How does an antibody get a grip on a surface crowded with charge? This site on a DUF6590 domain-containing protein from Pleosporineae mixes lysines and arginines with a few acids. Such side chains are comfortable in water, and a binder that covers them must make up for the water it displaces. All structures and changes in binding described here are computed, not measured.

The target sequence is: MARIFMTPWTEPGGSSGDPFTKTARFVVVKPGHSFSVCLRISTYSGQATTKPGVAAHQHAAIILQGSQVVLHEKGERLSKQPIEIKVEEADIDVSAMSRINFAKPYTVEHNVKVRRIGRVVGDSVKRLERYFAESLGFTKLPSESP

The starting antibody Fv is: VH: EVQLQQSGPELVQPGASVKISCKTSGYTFTDIDIHWVKQSHGKSLEWIGGIDPYDSDASYKQSFKDKATLTVDKSSSTAYMELNSLTSEDSAVYYCATSGFDYWGQGTLVTVSA VL: DILLTQSPAILSVSPGERVSFSCRASQSVADWLHWFQQRINGSPRLLIEYAKIYESGIPSRFSGSGSGTDFTLTINSVESEDIADYYCQQTAFKEKTFGSGTKLEIK

Co-folded model of the target and the binder:
Amino acid sequence: MARIFMTPWTEPGGSSGDPFTKTARFVVVKPGHSFSVCLRISTYSGQATTKPGVAAHQHAAIILQGSQVVLHEKGERLSKQPIEIKVEEADIDVSAMSRINFAKPYTVEHNVKVRRIGRVVGDSVKRLERYFAESLGFTKLPSESP
Amino acid sequence: EVQLQQSGPELVQPGASVKISCKTSGYTFTDIDIHWVKQSHGKSLEWIGGIDPYDSDASYKQSFKDKATLTVDKSSSTAYMELNSLTSEDSAVYYCATSGFDYWGQGTLVTVSA
Amino acid sequence: DILLTQSPAILSVSPGERVSFSCRASQSVADWLHWFQQRINGSPRLLIEYAKIYESGIPSRFSGSGSGTDFTLTINSVESEDIADYYCQQTAFKEKTFGSGTKLEIK
């Protein structure tokens, strides 16, 4: 089961070099004994994959189960199918611009305090696993015809 | 090794109900949805519905909403499908399968005697 | 409702021949199209998911292609063990749909 949680997350500072902390949202893709491998969900400040420098092909939309994908109005194109989730905690909002990045895994230690959001559901559990494995080169890719 | 083991064949009278079991092993039961599929003799596969074993949330093909009821028992890692008000049109093999349809039970033959 | 039309209903070929199975959707299912094999008295077996992705243990003679509405399963060199019914399935929508099936026979 791919659990979704949020936690304060410290990032390196930009040109100043000073670190800063913001709330990050994660999906567990490989649970472990003392840590889990996770993928990050971000709206990229509401820009989704239209934010400069973001590779749209590495991302999928995060949508509530039964909802439809909402593409960013500035011409966003997503090649991956959406990842459906259920929110199982009160007062948590999931933006239609939410995107999961399959190409940048994180390790999150189990001693980190987290707030649960919910889980990936339905057919999306297998899709999450498949897209993650593909991004790391661990699956047999289809034979490509030029 | 993921396995789905279904209950044995049923011979039933019209108007009765039947409850088919699908016992799972080899994975965490609450992680993967269970789907149910009908196959009448000489006909294609027909999706009946699916159930999320974590919260028992079930969805059904419209034509099966009044025919089938899906449930789970977490303690035994078993999914169930109950078919009510049986007619000869319900005679078929019924399969359970994991979400993604990569693992299937062996099928349960239900025969409704005319 | 999404209809999946498979053609032809029956394919009769000699061992070693290349064979293709067609599946057409009544509206786009993107790449959410999967292929199954069902041998006599057996359960369905997933061969190809998402139109083109092999399942583990599937012989390399099987391949899939297509997107949107038109999909093809191909066996490059048919073997006697490939005698079966073949089904496509879409999972793009909440209600899952299977195609009508194509029976593969060996002459």

Each chain is numbered sequentially. Binder residues are marked heavy or light, and all others belong to the target. Each mutant is made from, and compared with, the parent, meaning the best design so far.

Light I53, in CDR-L2, rests against the target's R130. Does light I53R bind more tightly or more loosely than the parent?

Far more loosely, by prediction, so the swap is dropped. No reliable pose emerges, but a positive charge placed beside R130 would plausibly be repelled.

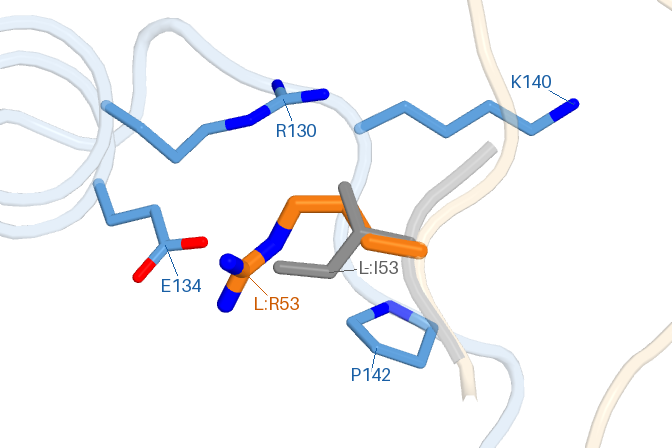
Light I53R is overlaid on the parent's pose near R130 and E134, with the old side chain gray, the new one orange and target residues blue. Here and below, any dashes link polar atoms that lie close in one sampled model; the text counts only contacts that most of the models share.

Heavy Y54, in CDR-H2, lies against E88 and R119 and hydrogen-bonds to R116. Does heavy Y54S hold the target more tightly?

Seemingly not; its predicted grip loosens greatly, and the parent stays. The mutant cannot be placed with confidence, though serine is probably too short to replace the ring's contacts.

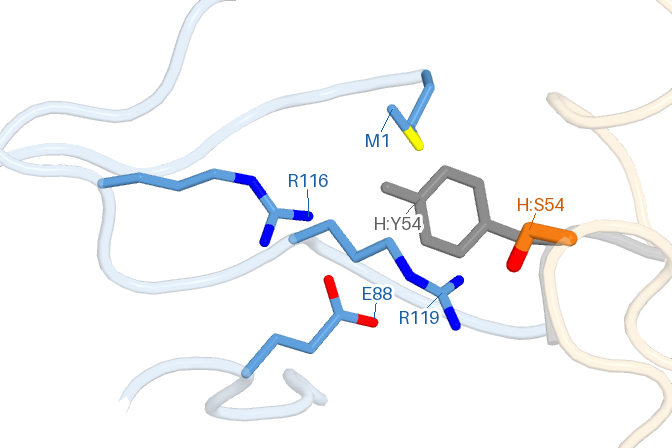
Heavy Y54S is overlaid on the parent's pose beside E88, R116 and R119.

Heavy D31, in CDR-H1, touches M1 and hydrogen-bonds to its backbone. Light W32, in CDR-L1, lies against Q81 and R127 and hydrogen-bonds to Q81. Do heavy D31E and light W32E together make a better binder?

Yes, they are predicted to, and this mutant becomes the parent. Heavy E31 only grazes M1, while light E32 stays against Q81 and forms a salt bridge with R127. That charge pair may explain the gain, but neither swap is tested alone.

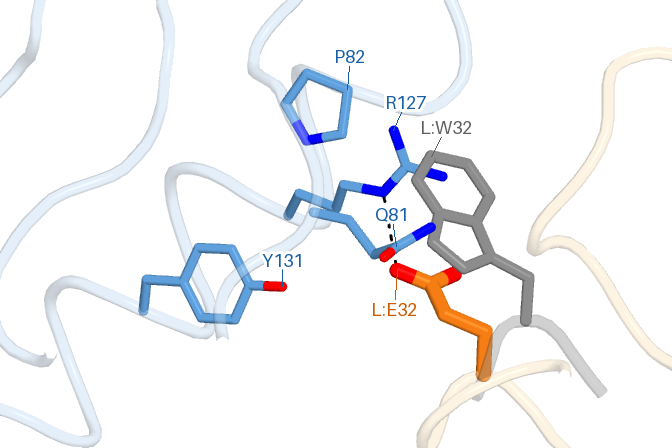
Light W32E is shown with Q81 and R127.

In CDR-L2, light Y50 leans on R130, and light I53 on R130 and T139. Does combining light Y50E with light I53N tighten or loosen binding?

It loosens predicted binding, and neither swap is kept. The pose shifts: light E50 pairs with R130 but sits near the acidic E134, which light N53 just brushes. Heavy S99 gains a hydrogen bond to D123, while light D31 loses its bridge to R130. The new acid may merely displace an existing partner while adding repulsion.

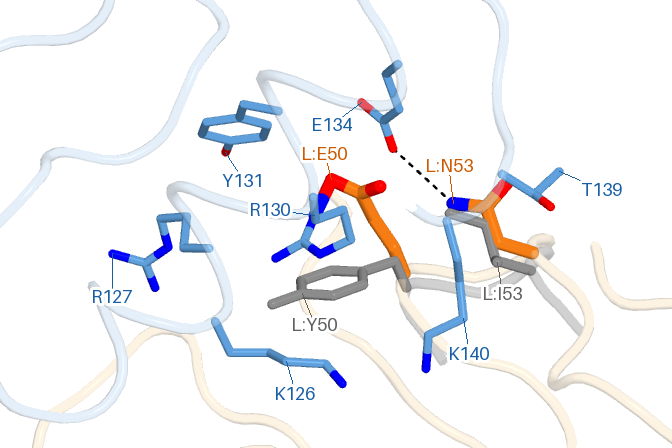
Light Y50E and light I53N are shown near R130, E134 and T139.

Heavy D57, in CDR-H2, forms a salt bridge with K86. Does heavy D57P hold on more firmly?

Apparently not; the modelled hold is far weaker, so the aspartate stays. Proline hardly reaches K86, and heavy D52 loses its own bridge to that lysine. Elsewhere, light E55 pairs with K140 and light D31 nears the like-charged E134. Stripping two partners from K86 is the likely cost, and proline may also distort the loop.

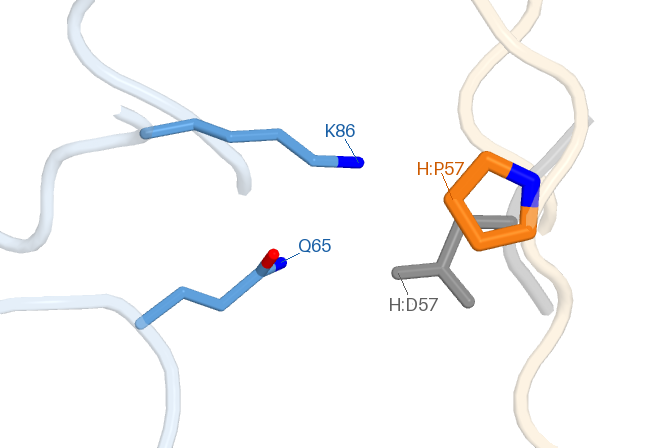
Heavy D57P is shown with Q65 and K86.

Heavy D33, in CDR-H1, only skims G122. Does heavy D33Q improve the binder?

No, it is computed to be worse and is set aside. Glutamine grazes G122 and D123, and heavy H35 and heavy S99 gain hydrogen bonds to D123. However, heavy D52 loses its bridge to K86 and light D31 approaches E134. A residue with little direct contact may still matter through its charge or its effect on neighbors.

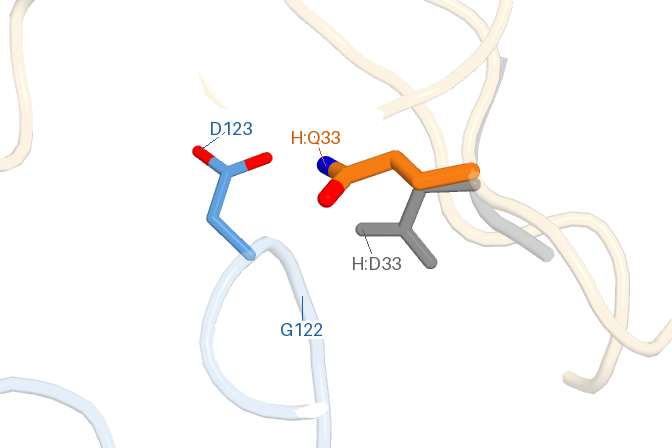
Heavy D33Q is shown beside G122 and D123.

Light D31, in CDR-L1, pairs with R130. Is binding tighter or looser with light D31E?

Neither; it is predicted to be about the same, and the parent stands. The longer acid finds no lasting partner, while light I53 gains contact with K140, perhaps offsetting the lost bridge.

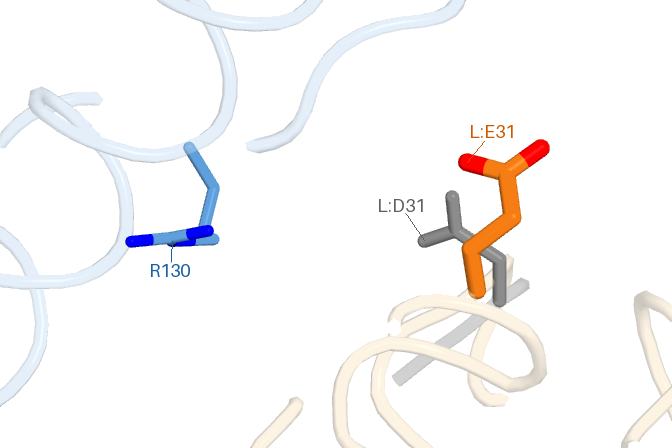
Light D31E is shown with R130.

Light Y54, in CDR-L2, lies against L141 and P142, and its backbone hydrogen-bonds to that of K140. Does light Y54R grip more tightly?

Seemingly yes, by prediction, and the swap is carried forward. The arginine makes no persistent contact, but neighboring light E55 gains a salt bridge with K140. The benefit may be indirect, with loss of the ring letting this stretch of target settle differently.

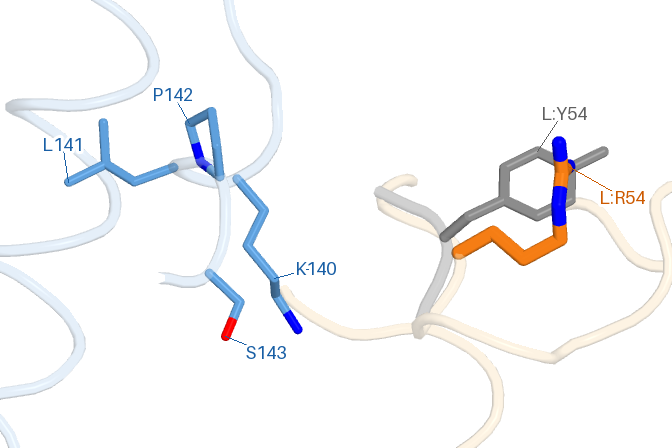
Light Y54R is shown near K140, L141 and P142.

Heavy Y54 contacts E88, R116 and R119, whereas light E95, in CDR-L3, has no regular target partner. Do heavy Y54E and light E95L make a better binder?

No, the prediction is much the same, and neither is adopted. Heavy E54 still rests on R119 but gives up the other contacts, and light L95 remains unengaged. The contacts do not explain why so little changes.

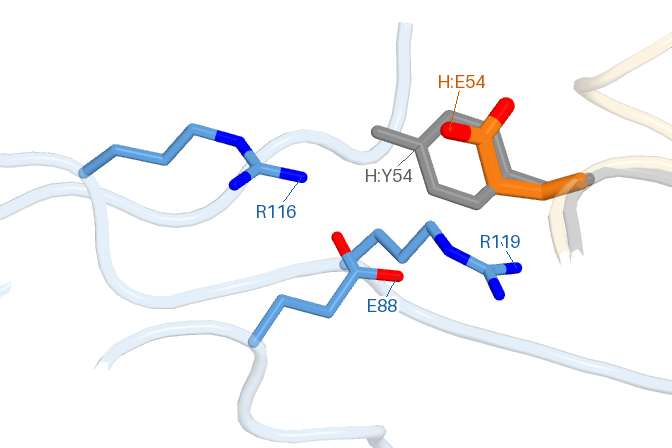
Heavy Y54E is shown with E88, R116 and R119.

With heavy Y54D, a shorter acid replaces that same ring beside E88, R116 and R119. Does this mutant bind more tightly or more loosely?

More loosely, the prediction says, so tyrosine remains. Aspartate touches R119 and forms a salt bridge with it, but also sits close to E88. Repulsion between the acids, along with the lost ring, probably outweighs the bridge.

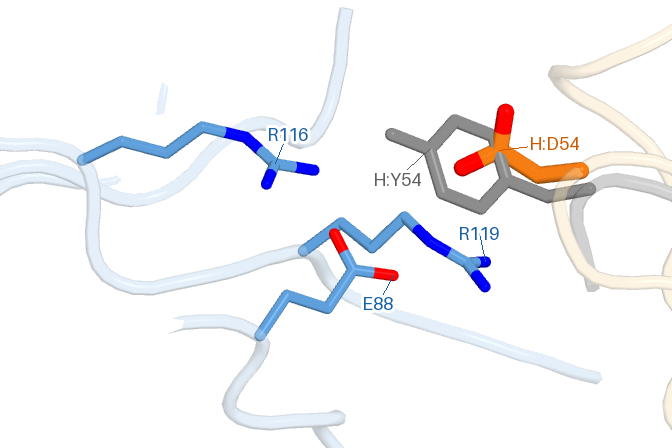
Heavy Y54D is shown among E88, R116 and R119.

Does heavy Y54E alone, replacing the tyrosine that touches those three target residues, strengthen the hold?

Seemingly not; the computed grip stays similar, and the parent is retained. Glutamate again lies along R119. Its length may preserve packing that serine cannot supply while keeping its charge farther from E88 than aspartate can. Light E95L thus appears to have been neutral too.

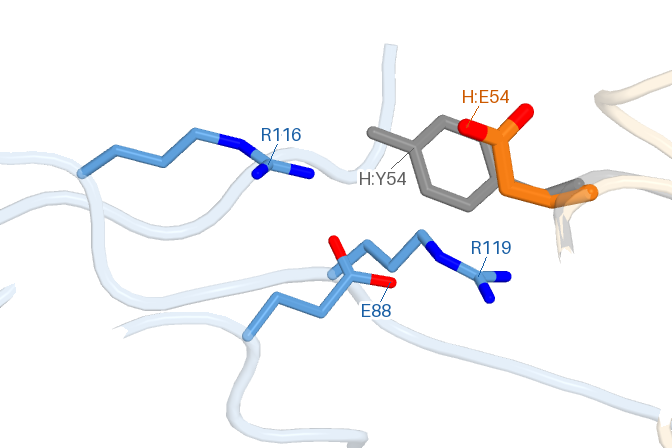
The single swap heavy Y54E is shown beside E88, R116 and R119.

Heavy D52, in CDR-H2, bridges to both K86 and R119, and light Y50 rests on R130. Is the binder better with heavy D52Y and light Y50T?

No, it is predicted to be far worse, and both are discarded. There is no trustworthy pose to inspect. Replacing a doubly paired acid with a bulky ring is a plausible cause, but the smaller side chain at light 50 may share the blame.

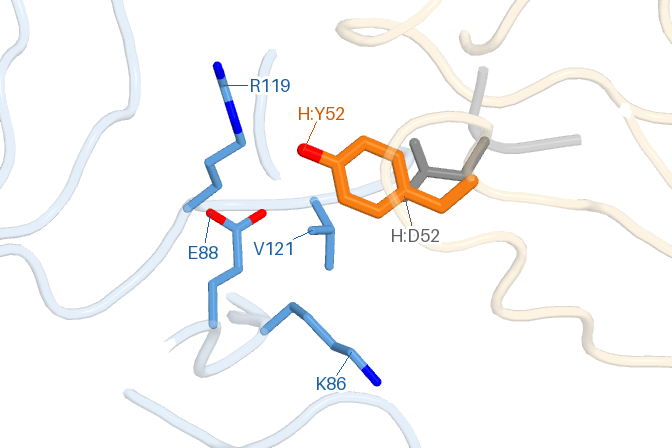
Heavy D52Y is overlaid on the parent's pose near K86 and R119.

Light A92, in CDR-L3, makes no sustained contact with the target. Does light A92L bind more tightly or more loosely?

More tightly, as modelled, and this mutant becomes the parent. Leucine settles against Q81, probably spanning a gap that alanine's methyl group leaves open.

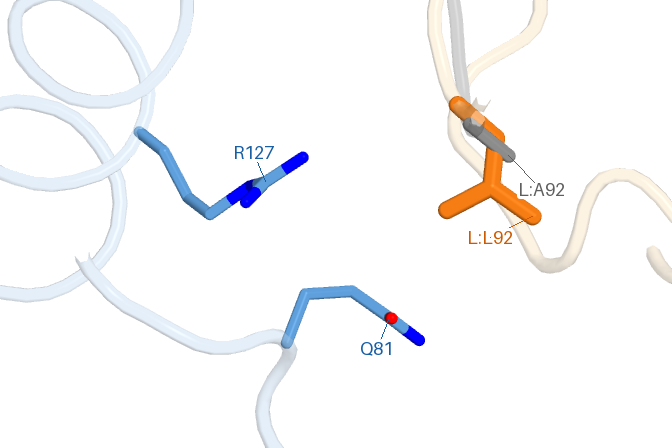
Light A92L is shown with Q81 and R127.

Light Y50 still sits against R130. Does light Y50F, which removes its hydroxyl, hold on more tightly?

Apparently not; the expected grip is similar, so tyrosine stays. Phenylalanine also lies against R130, suggesting that the ring supplies the contact and the hydroxyl adds little.

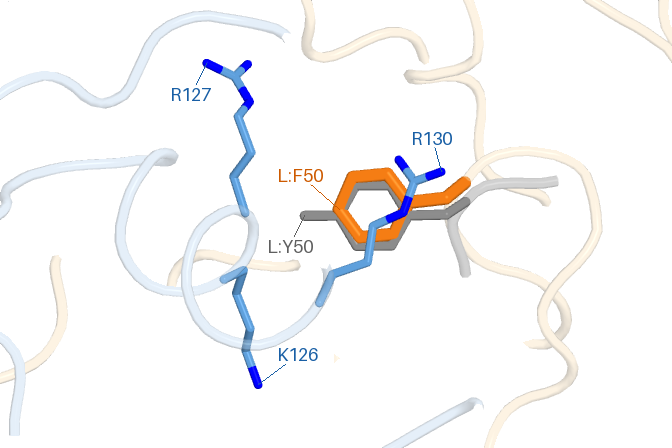
Light Y50F is shown near K126, R127 and R130.

Light R54 now just brushes P142, S143 and E144. Does light R54Q make a better binder?

No, it is about the same by prediction, and arginine is kept. Glutamine has no stable contact either. The earlier gain here therefore seems to owe more to removing tyrosine than to adding positive charge.

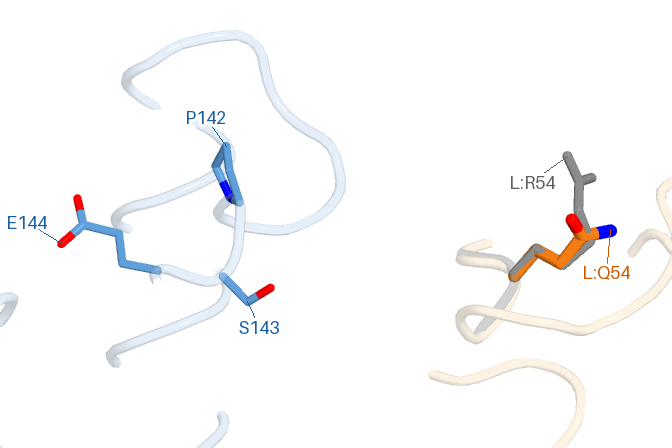
Light R54Q is shown with P142, S143 and E144.

Light I53 now makes only glancing contact with R130, T139 and S143. Does light I53W tighten or loosen binding?

Neither; the mutant is predicted to bind about as well, and the parent stands. Tryptophan lies against R130, E134 and T139 and hydrogen-bonds to E134, while R130 trades its bridge with light D31 for one with light E49. The contacts leave unclear why the extra packing brings no gain.

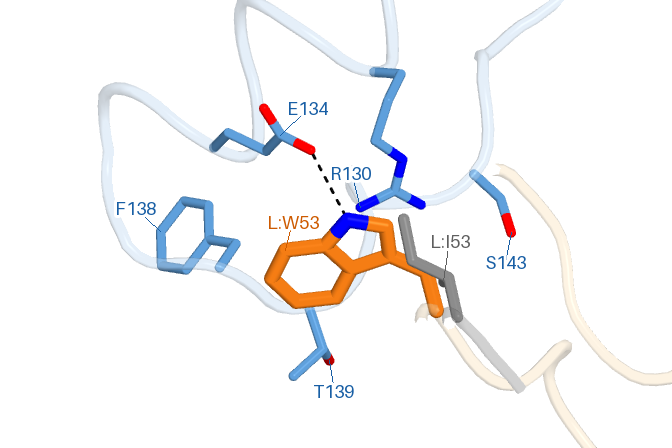
Light I53W is shown beside R130, E134 and T139.

Which design is best overall?

It carries heavy D31E, light W32E, light Y54R and light A92L. It is predicted to bind far better than the start, with a confidently modelled interface.

Its sequence is: VH: EVQLQQSGPELVQPGASVKISCKTSGYTFTEIDIHWVKQSHGKSLEWIGGIDPYDSDASYKQSFKDKATLTVDKSSSTAYMELNSLTSEDSAVYYCATSGFDYWGQGTLVTVSA VL: DILLTQSPAILSVSPGERVSFSCRASQSVADELHWFQQRINGSPRLLIEYAKIRESGIPSRFSGSGSGTDFTLTINSVESEDIADYYCQQTLFKEKTFGSGTKLEIK

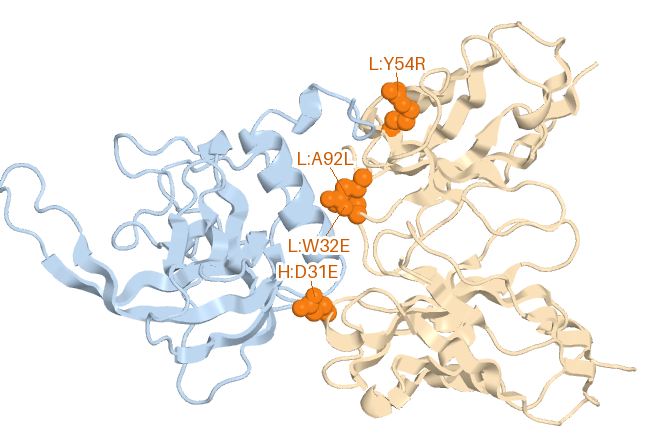
The final complex shows the target in pale blue and the binder in pale orange, with side chains changed from the start as orange spheres.

What does this target want from a binder?

The predictions favor well-placed acids facing two basic patches. On the target's strands, heavy D52 and heavy D55 pair with K86 and R119, and heavy D57 also engages K86. On the helical patch, heavy D102 and framework residue light E49 meet K126, light E32 meets R127, and light D31 meets R130, though that last bridge seems dispensable. Light K96 supplies the opposite charge for D123.

Around these pairs, the predictions favor leucine at light 92, an aromatic ring at light 50, isoleucine or tryptophan at light 53, and tyrosine or glutamate at heavy 54. At light 54, they prefer arginine or glutamine to tyrosine. They argue against arginine at light 53, short side chains at heavy 54, new acids close to E88 or E134, and swaps such as heavy D57P or heavy D33Q that cost K86 an acidic partner.